Our target was an HTH marR-type domain-containing protein, with this sequence: MTSEDQRRDANGNKSADGSADGARRDEEAVSRFVERFAADMTEAGMQRTASRVFAALLSSDDASMTSAELSEQLRISPAAVSGAVRYLTQVSMVGRERDPGSRRDRYRLHHQLWYNTFAQRDSILTRWENTLRDGAETLGRDTPAGARVAETVEFFEFLQQELLALMDRWKDHQETRRAAEAGGGG

We started from a 68-residue minibinder, with this sequence: SSETAEFIEYLKKSIRLAEILLSFVEASLENNDDLSEEEREEEKAFIVRLRVMIMFAKGMVEYLEEQQ

Folding the sequences together gives this model.
Amino acid sequence: MTSEDQRRDANGNKSADGSADGARRDEEAVSRFVERFAADMTEAGMQRTASRVFAALLSSDDASMTSAELSEQLRISPAAVSGAVRYLTQVSMVGRERDPGSRRDRYRLHHQLWYNTFAQRDSILTRWENTLRDGAETLGRDTPAGARVAETVEFFEFLQQELLALMDRWKDHQETRRAAEAGGGG
Amino acid sequence: SSETAEFIEYLKKSIRLAEILLSFVEASLENNDDLSEEEREEEKAFIVRLRVMIMFAKGMVEYLEEQQ
């Protein structure tokens, strides 16, 4: 019995099924997912067009697309894509890169998006700790208000440490699952 | 498994901590008159990212709990 050769990861929109109707149906199913997920992100506070671009990138095989591909898939103007990508870049969710041998830029989801939110240290957390610390001193640490602010600083420092530790525990969890899958497969 | 159950509980704790952080950033944006325009935009961007992360983490908890 001849096993089917594993197909290479191919460029484009190959369906796992490989059928002509399957390819069209897959596009509609992908479109429904993109719009549903984008609606959830918009409710979470992200700009709607940016949410749609993010969801499209998330659903692509390489987690990347050119501006033209985004415009075509989402049926929005190139100007709208440019605005959405600029927003996503500003919030550090998307990076710009250039395809080898191509003049077109691609936009890719950062593979360390969640880690970078906490691990690369945004100055917001440090500025906040300093602001609250100054507030506690201004109010007087032995007054009810000053004591509450001082306790808030301590909790905030604890929170910062725990969020950074979250990323380490996530890495450990992924490594454990990957090891179990590889060992189980042997 | 025991490790998956521990990870679920850790994730829930992290969600609660992130929601507390979110409330503080939102209060800062609302009440801190000393923020520069750049700092204000930075806080807005952080709020968006944090809200999206919380949404994802809650979805992951639901998924992992269903696998138990």

The site on the target was mostly helical and rich in hydrophobic residues, among them Phe37, Met41, Trp114, Phe118, Leu125, Leu163 and Trp170, with charged ones such as Asp122, Arg127 and Glu162 mixed in. The starting binder, two helices joined by a loop, could not be placed on it with confidence. Nothing here rests on a binding experiment: every structure and every effect was predicted. Each variant was made from the best design so far, which I'll call the incumbent, and was compared with it.

The binder was first modified through Phe56Ala, and its predicted affinity for the target held steady. With phenylalanine at this position in the second helix there had been no reliable pose, and the alanine found no consistent partner on the target. That left little to interpret, and the starting design stayed.

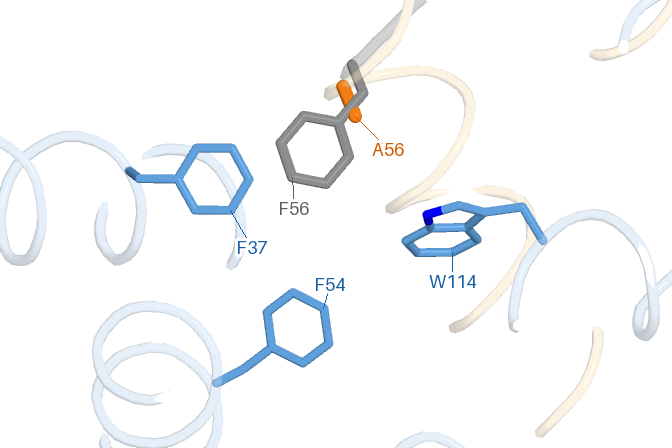
Phe56Ala is shown with the old side chain in gray, the new one in orange, and target residues Phe37, Phe54 and Trp114 in blue. Each close-up shows one of several predicted models, with close polar atoms joined by dashes; the text counts only contacts that most of the models share.

Honestly, the Leu17Thr variant looked like a wash in the prediction. It put a smaller, polar side chain into the first helix, but the binder's placement was uncertain both before and after, so I can't offer an explanation from contacts.

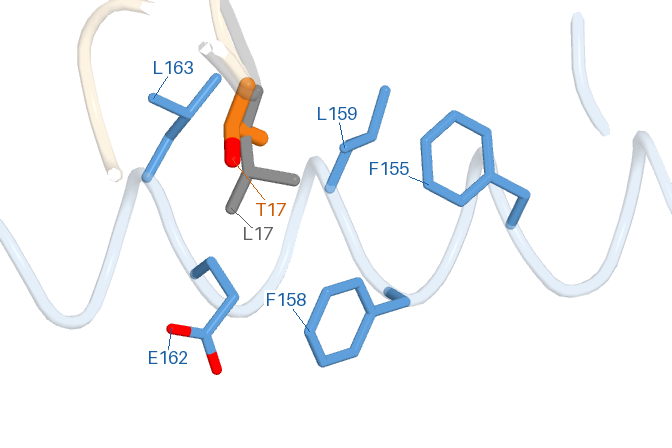
Leu17Thr is shown with target residues Phe155, Phe158, Leu159, Glu162 and Leu163.

Grafting Glu43Met onto the incumbent left its modelled grip on the target unchanged. Trading a negative charge in the second helix for a flexible hydrophobic chain still gave no settled pose, and we remained with the starting design.

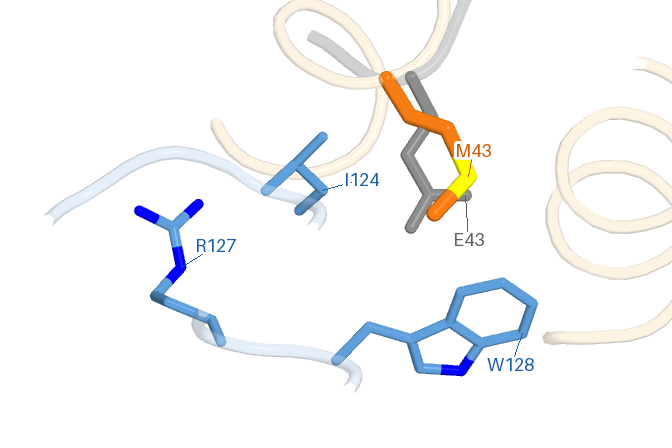
Glu43Met appears with target residues Ile124, Arg127 and Trp128.

Binding-wise, the Val48Met variant was predicted to be improved. Where the valine design had no dependable placement, this methionine in the second helix lay against Gly45 and Met46 in a loop of the target. Methionine is longer and more flexible than valine, and glycine leaves its backbone accessible, so the extra reach may have helped seat the binder. This variant became the incumbent.

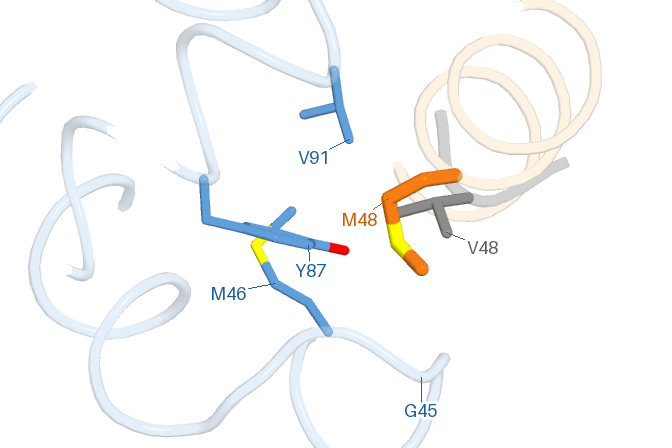
Val48Met is shown with target residues Gly45, Met46, Tyr87 and Val91.

The Phe46Tyr variant of the binder kept its predicted affinity. Phe46, in the second helix, had rested on the target's Thr117, Phe118, Ile124 and Leu125. Tyrosine retained Thr117 and Leu125 but exchanged the others for Asp122. Elsewhere, binder Ala18 and Phe24 picked up target Leu163 and Leu125, while binder Ser28 and Arg49 let go of target Trp128 and Ser92. The binder's Glu43 also came near the target's Asp122, a like charge. Gains and losses plausibly cancelled, and phenylalanine stayed.

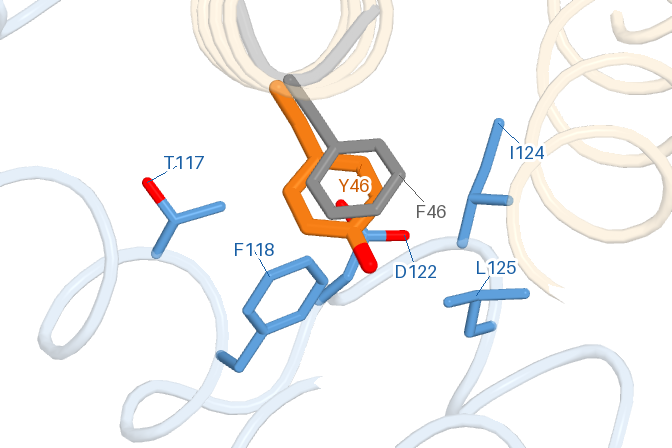
Phe46Tyr appears with target residues Thr117, Phe118, Asp122, Ile124 and Leu125.

The binder was next modified through Met60Tyr, and its computed affinity rose. Methionine, late in the second helix, had touched only the target's Trp170. Tyrosine kept that contact, leaned on target His173, and hydrogen-bonded to both His173 and Arg177. A ring tipped with a hydroxyl seems well suited to a patch that is part aromatic and part polar.

Other contacts shifted too, and may have contributed. Binder Ala18 and Phe24 gained target Leu163 and Leu125, binder Ser28 moved from target Trp128 to Ile124, and binder Phe7 lost target Trp170. Tyr60 was carried forward alongside Met48.

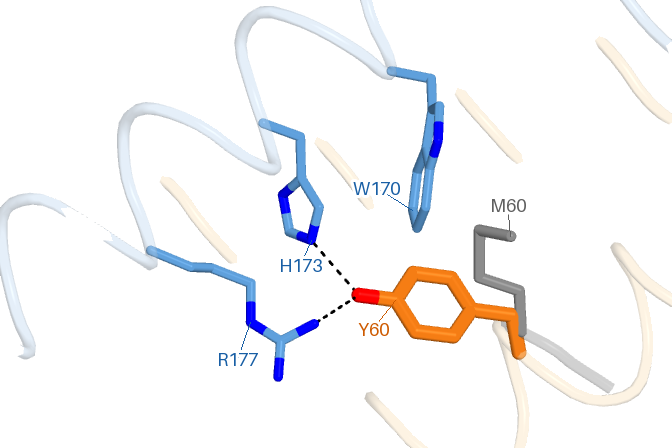
Met60Tyr is shown with target residues Trp170, His173 and Arg177.

The Phe56Met variant, honestly, looked like an improvement in predicted binding. In the incumbent, Phe56 sat against the target's Phe37, and methionine held on to Phe37 while also reaching Trp114. My reading is that a flexible chain fitted these aromatic neighbours better than a rigid ring did. Alanine had made no difference here, but it lacks that reach and was tried before the binder had a settled pose. Met56 joined the incumbent.

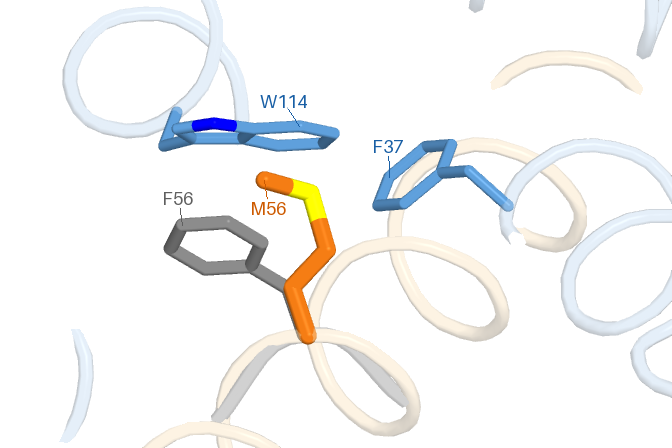
Phe56Met appears with target residues Phe37 and Trp114.

Putting Phe7Thr into the incumbent loosened its predicted grip. Near the start of the first helix, the phenylalanine had lain against the target's Arg169 and His173, whereas threonine only grazed His173. A broad ring can cover a histidine and the long stem of an arginine, and threonine was probably too short to do the same. Phe7 was retained.

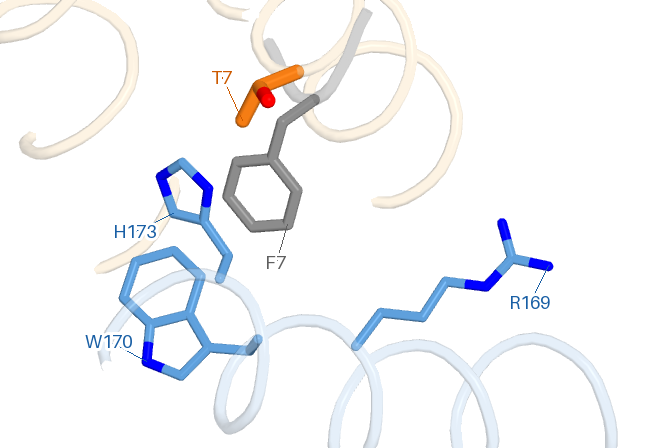
Phe7Thr is shown with target residues Arg169, Trp170 and His173.

As for binding, the Asp34Gln variant was computed to be unchanged. This position, in the loop between the binder's helices, made only glancing contact with the target's Arg127 with either side chain. Removing the negative charge had no evident cost, which suggests the aspartate had drawn little from that arginine. The incumbent stood.

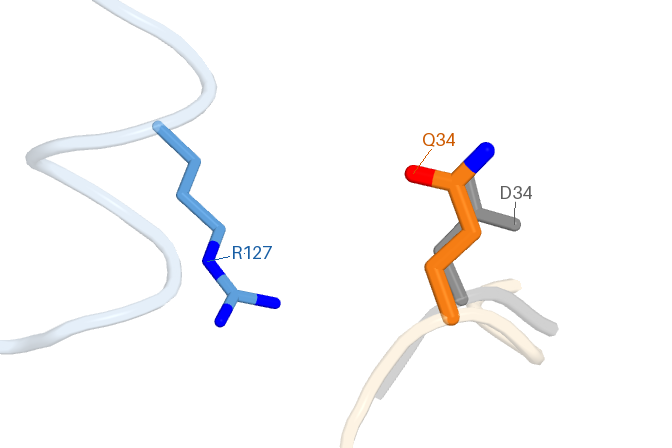
Asp34Gln appears with target residue Arg127.

The Asp34Glu variant kept its predicted affinity as well. Glutamate preserved the charge and extended its reach, yet it still only brushed the target's Arg127. Together, these substitutions suggest that position 34 was too peripheral to matter much, and aspartate stayed.

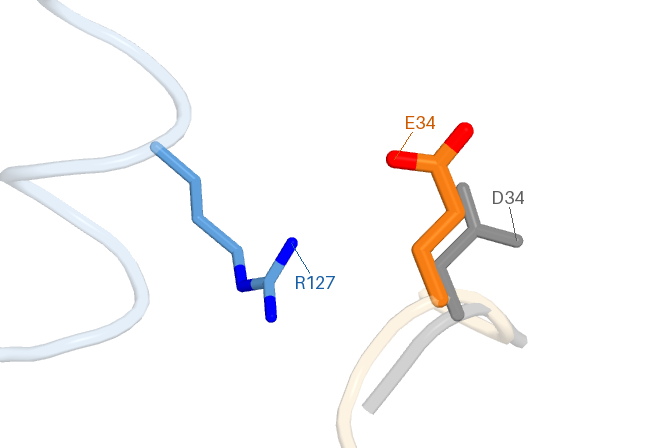
Asp34Glu is shown with target residue Arg127.

When the binder was modified through Ala18Val, its modelled affinity held steady. The alanine, in the first helix, had nestled against the target's Leu163, while the larger valine only skimmed Leu163 and Phe118. Binder Tyr10 gained a hydrogen bond to the backbone of target Leu166, but binder Ile20 lost its contact with target Leu159. The added bulk seems to have rearranged the interface without tightening it, and it was not kept.

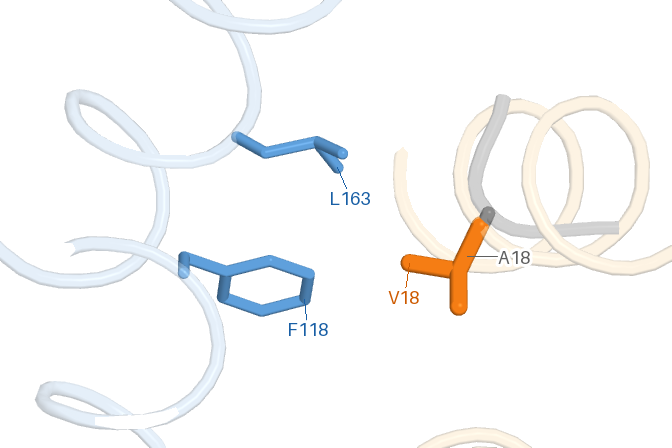
Ala18Val appears with target residues Phe118 and Leu163.

Frankly, the Met55Phe variant looked like a step backward in the prediction. From the second helix, methionine had fitted against the target's Phe37, Asp40 and Met41. Phenylalanine kept Asp40 and found Ala44, but gave up Phe37 and Met41. The rigid ring probably could not follow the surface that methionine had, and so traded large hydrophobic partners for a small one. Met55 stayed.

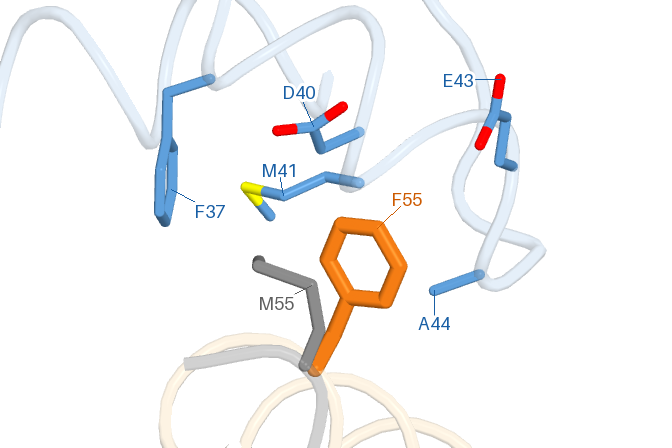
Met55Phe is shown with target residues Phe37, Asp40, Met41, Glu43 and Ala44.

Grafting Ser28Val onto the incumbent left its predicted hold about the same. Serine, toward the end of the first helix, had rested on the target's Ile124, and valine made only faint contact with Ile124 and Trp128. A greasier side chain apparently brought no closer fit, and serine remained.

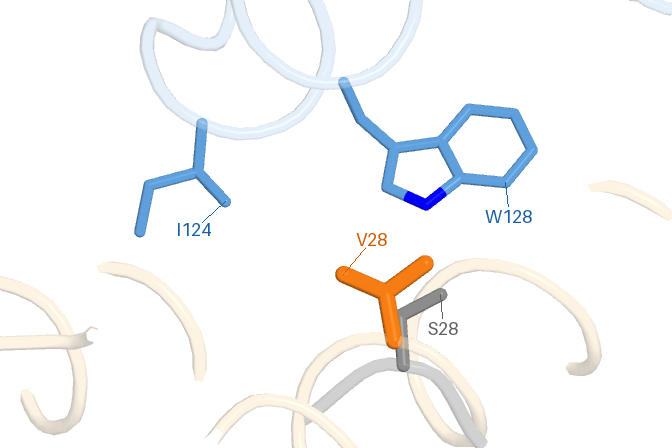
Ser28Val appears with target residues Ile124 and Trp128.

In terms of computed binding, the Lys13Tyr variant was improved. The lysine, in the first helix, had no lasting contact with the target, whereas tyrosine hydrogen-bonded to the target's Glu162. You might have expected lysine to be the natural partner for a glutamate, but the stiffer tyrosine may have held its hydrogen-bond donor in place more effectively. Tyr13 was carried forward.

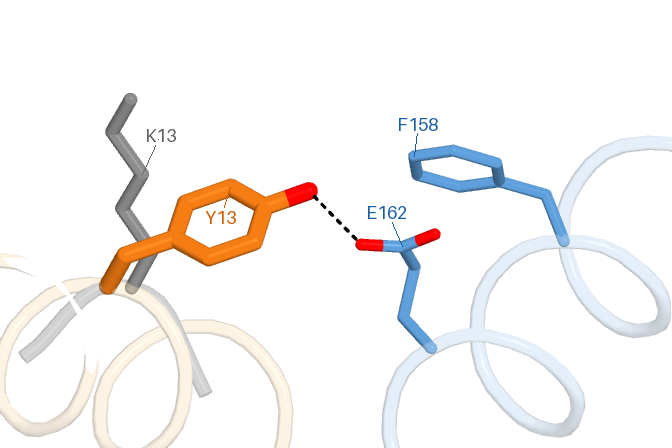
Lys13Tyr is shown with target residues Phe158 and Glu162.

The Met53Phe variant gained predicted affinity. Methionine, in the second helix, had contacted the target's Trp114 and Phe118. Phenylalanine kept both and extended to Leu166 and Met167, and the binder's Leu11 also came to rest on target Leu166. The ring appears to have filled a hydrophobic pocket more completely. Notice that the same exchange had cost existing partners at position 55, while here it added to them. This variant became the incumbent.

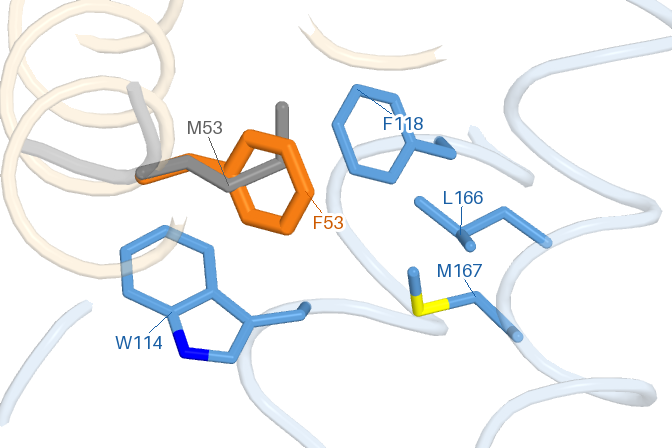
Met53Phe appears with target residues Trp114, Phe118, Leu166 and Met167.

With the binder modified through Val25Leu, its expected affinity held steady. This side chain in the first helix switched from the target's Leu125 to Ile124, while binder Leu17 and Ala18 lost their contacts with target Leu159 and Leu163. The contacts alone don't explain why those losses cost so little. Valine was retained.

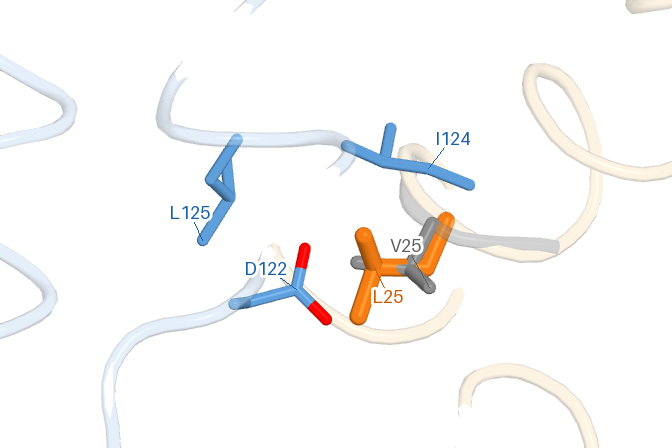
Val25Leu is shown with target residues Asp122, Ile124 and Leu125.

So the best design overall carried Lys13Tyr, Val48Met, Met53Phe, Phe56Met and Met60Tyr. It was predicted to bind far better than the starting design, and its interface was modelled with confidence. Its sequence was: SSETAEFIEYLKYSIRLAEILLSFVEASLENNDDLSEEEREEEKAFIMRLRVFIMMAKGYVEYLEEQQ

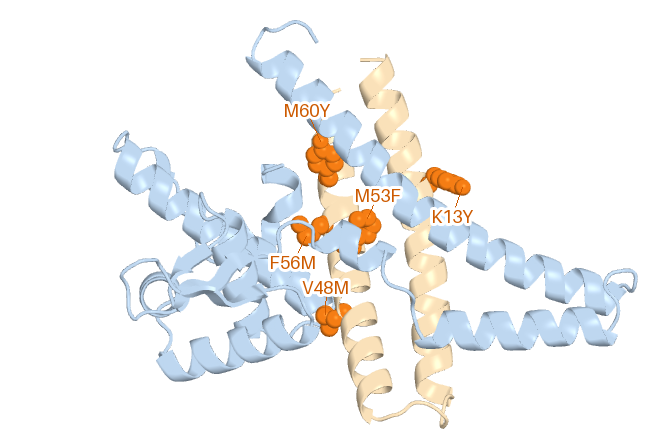
The whole final complex is shown with the target in pale blue, the binder in pale orange, and the side chains that differ from the start as orange spheres.

What, then, did this target want from a binder? The predictions favored a closely fitted hydrophobic face on the binder's second helix. That meant flexible methionines at 48, against the target's Gly45 and Met46, and at 55 and 56, around its Phe37, with phenylalanine at 53 spanning its Trp114, Phe118, Leu166 and Met167. Where the surface turned more polar, they favored aromatic side chains: phenylalanine at 7 against target Arg169, Trp170 and His173, and tyrosines at 13 and 60 hydrogen-bonding to target Glu162 and His173.

Other contacts supported the final model, although their individual worth was not established. The binder's Leu17, Ile20, Leu21 and Phe24 formed a hydrophobic stripe over the region around target Leu125 and Leu159. Binder Glu39 made a salt bridge with target Arg127, and binder Arg49 hydrogen-bonded to target Thr117, Gln120 and the backbone of Val91.

The predictions argued against shrinking position 7 to threonine or putting a phenylalanine ring at 55, and they offered no reward for the extra bulk tried at 18, 25 and 28, a hydroxyl at 46, or the loop substitutions at 34. Once the binder had a pose, they favored side chains that kept whatever partners the position already had and reached new ones.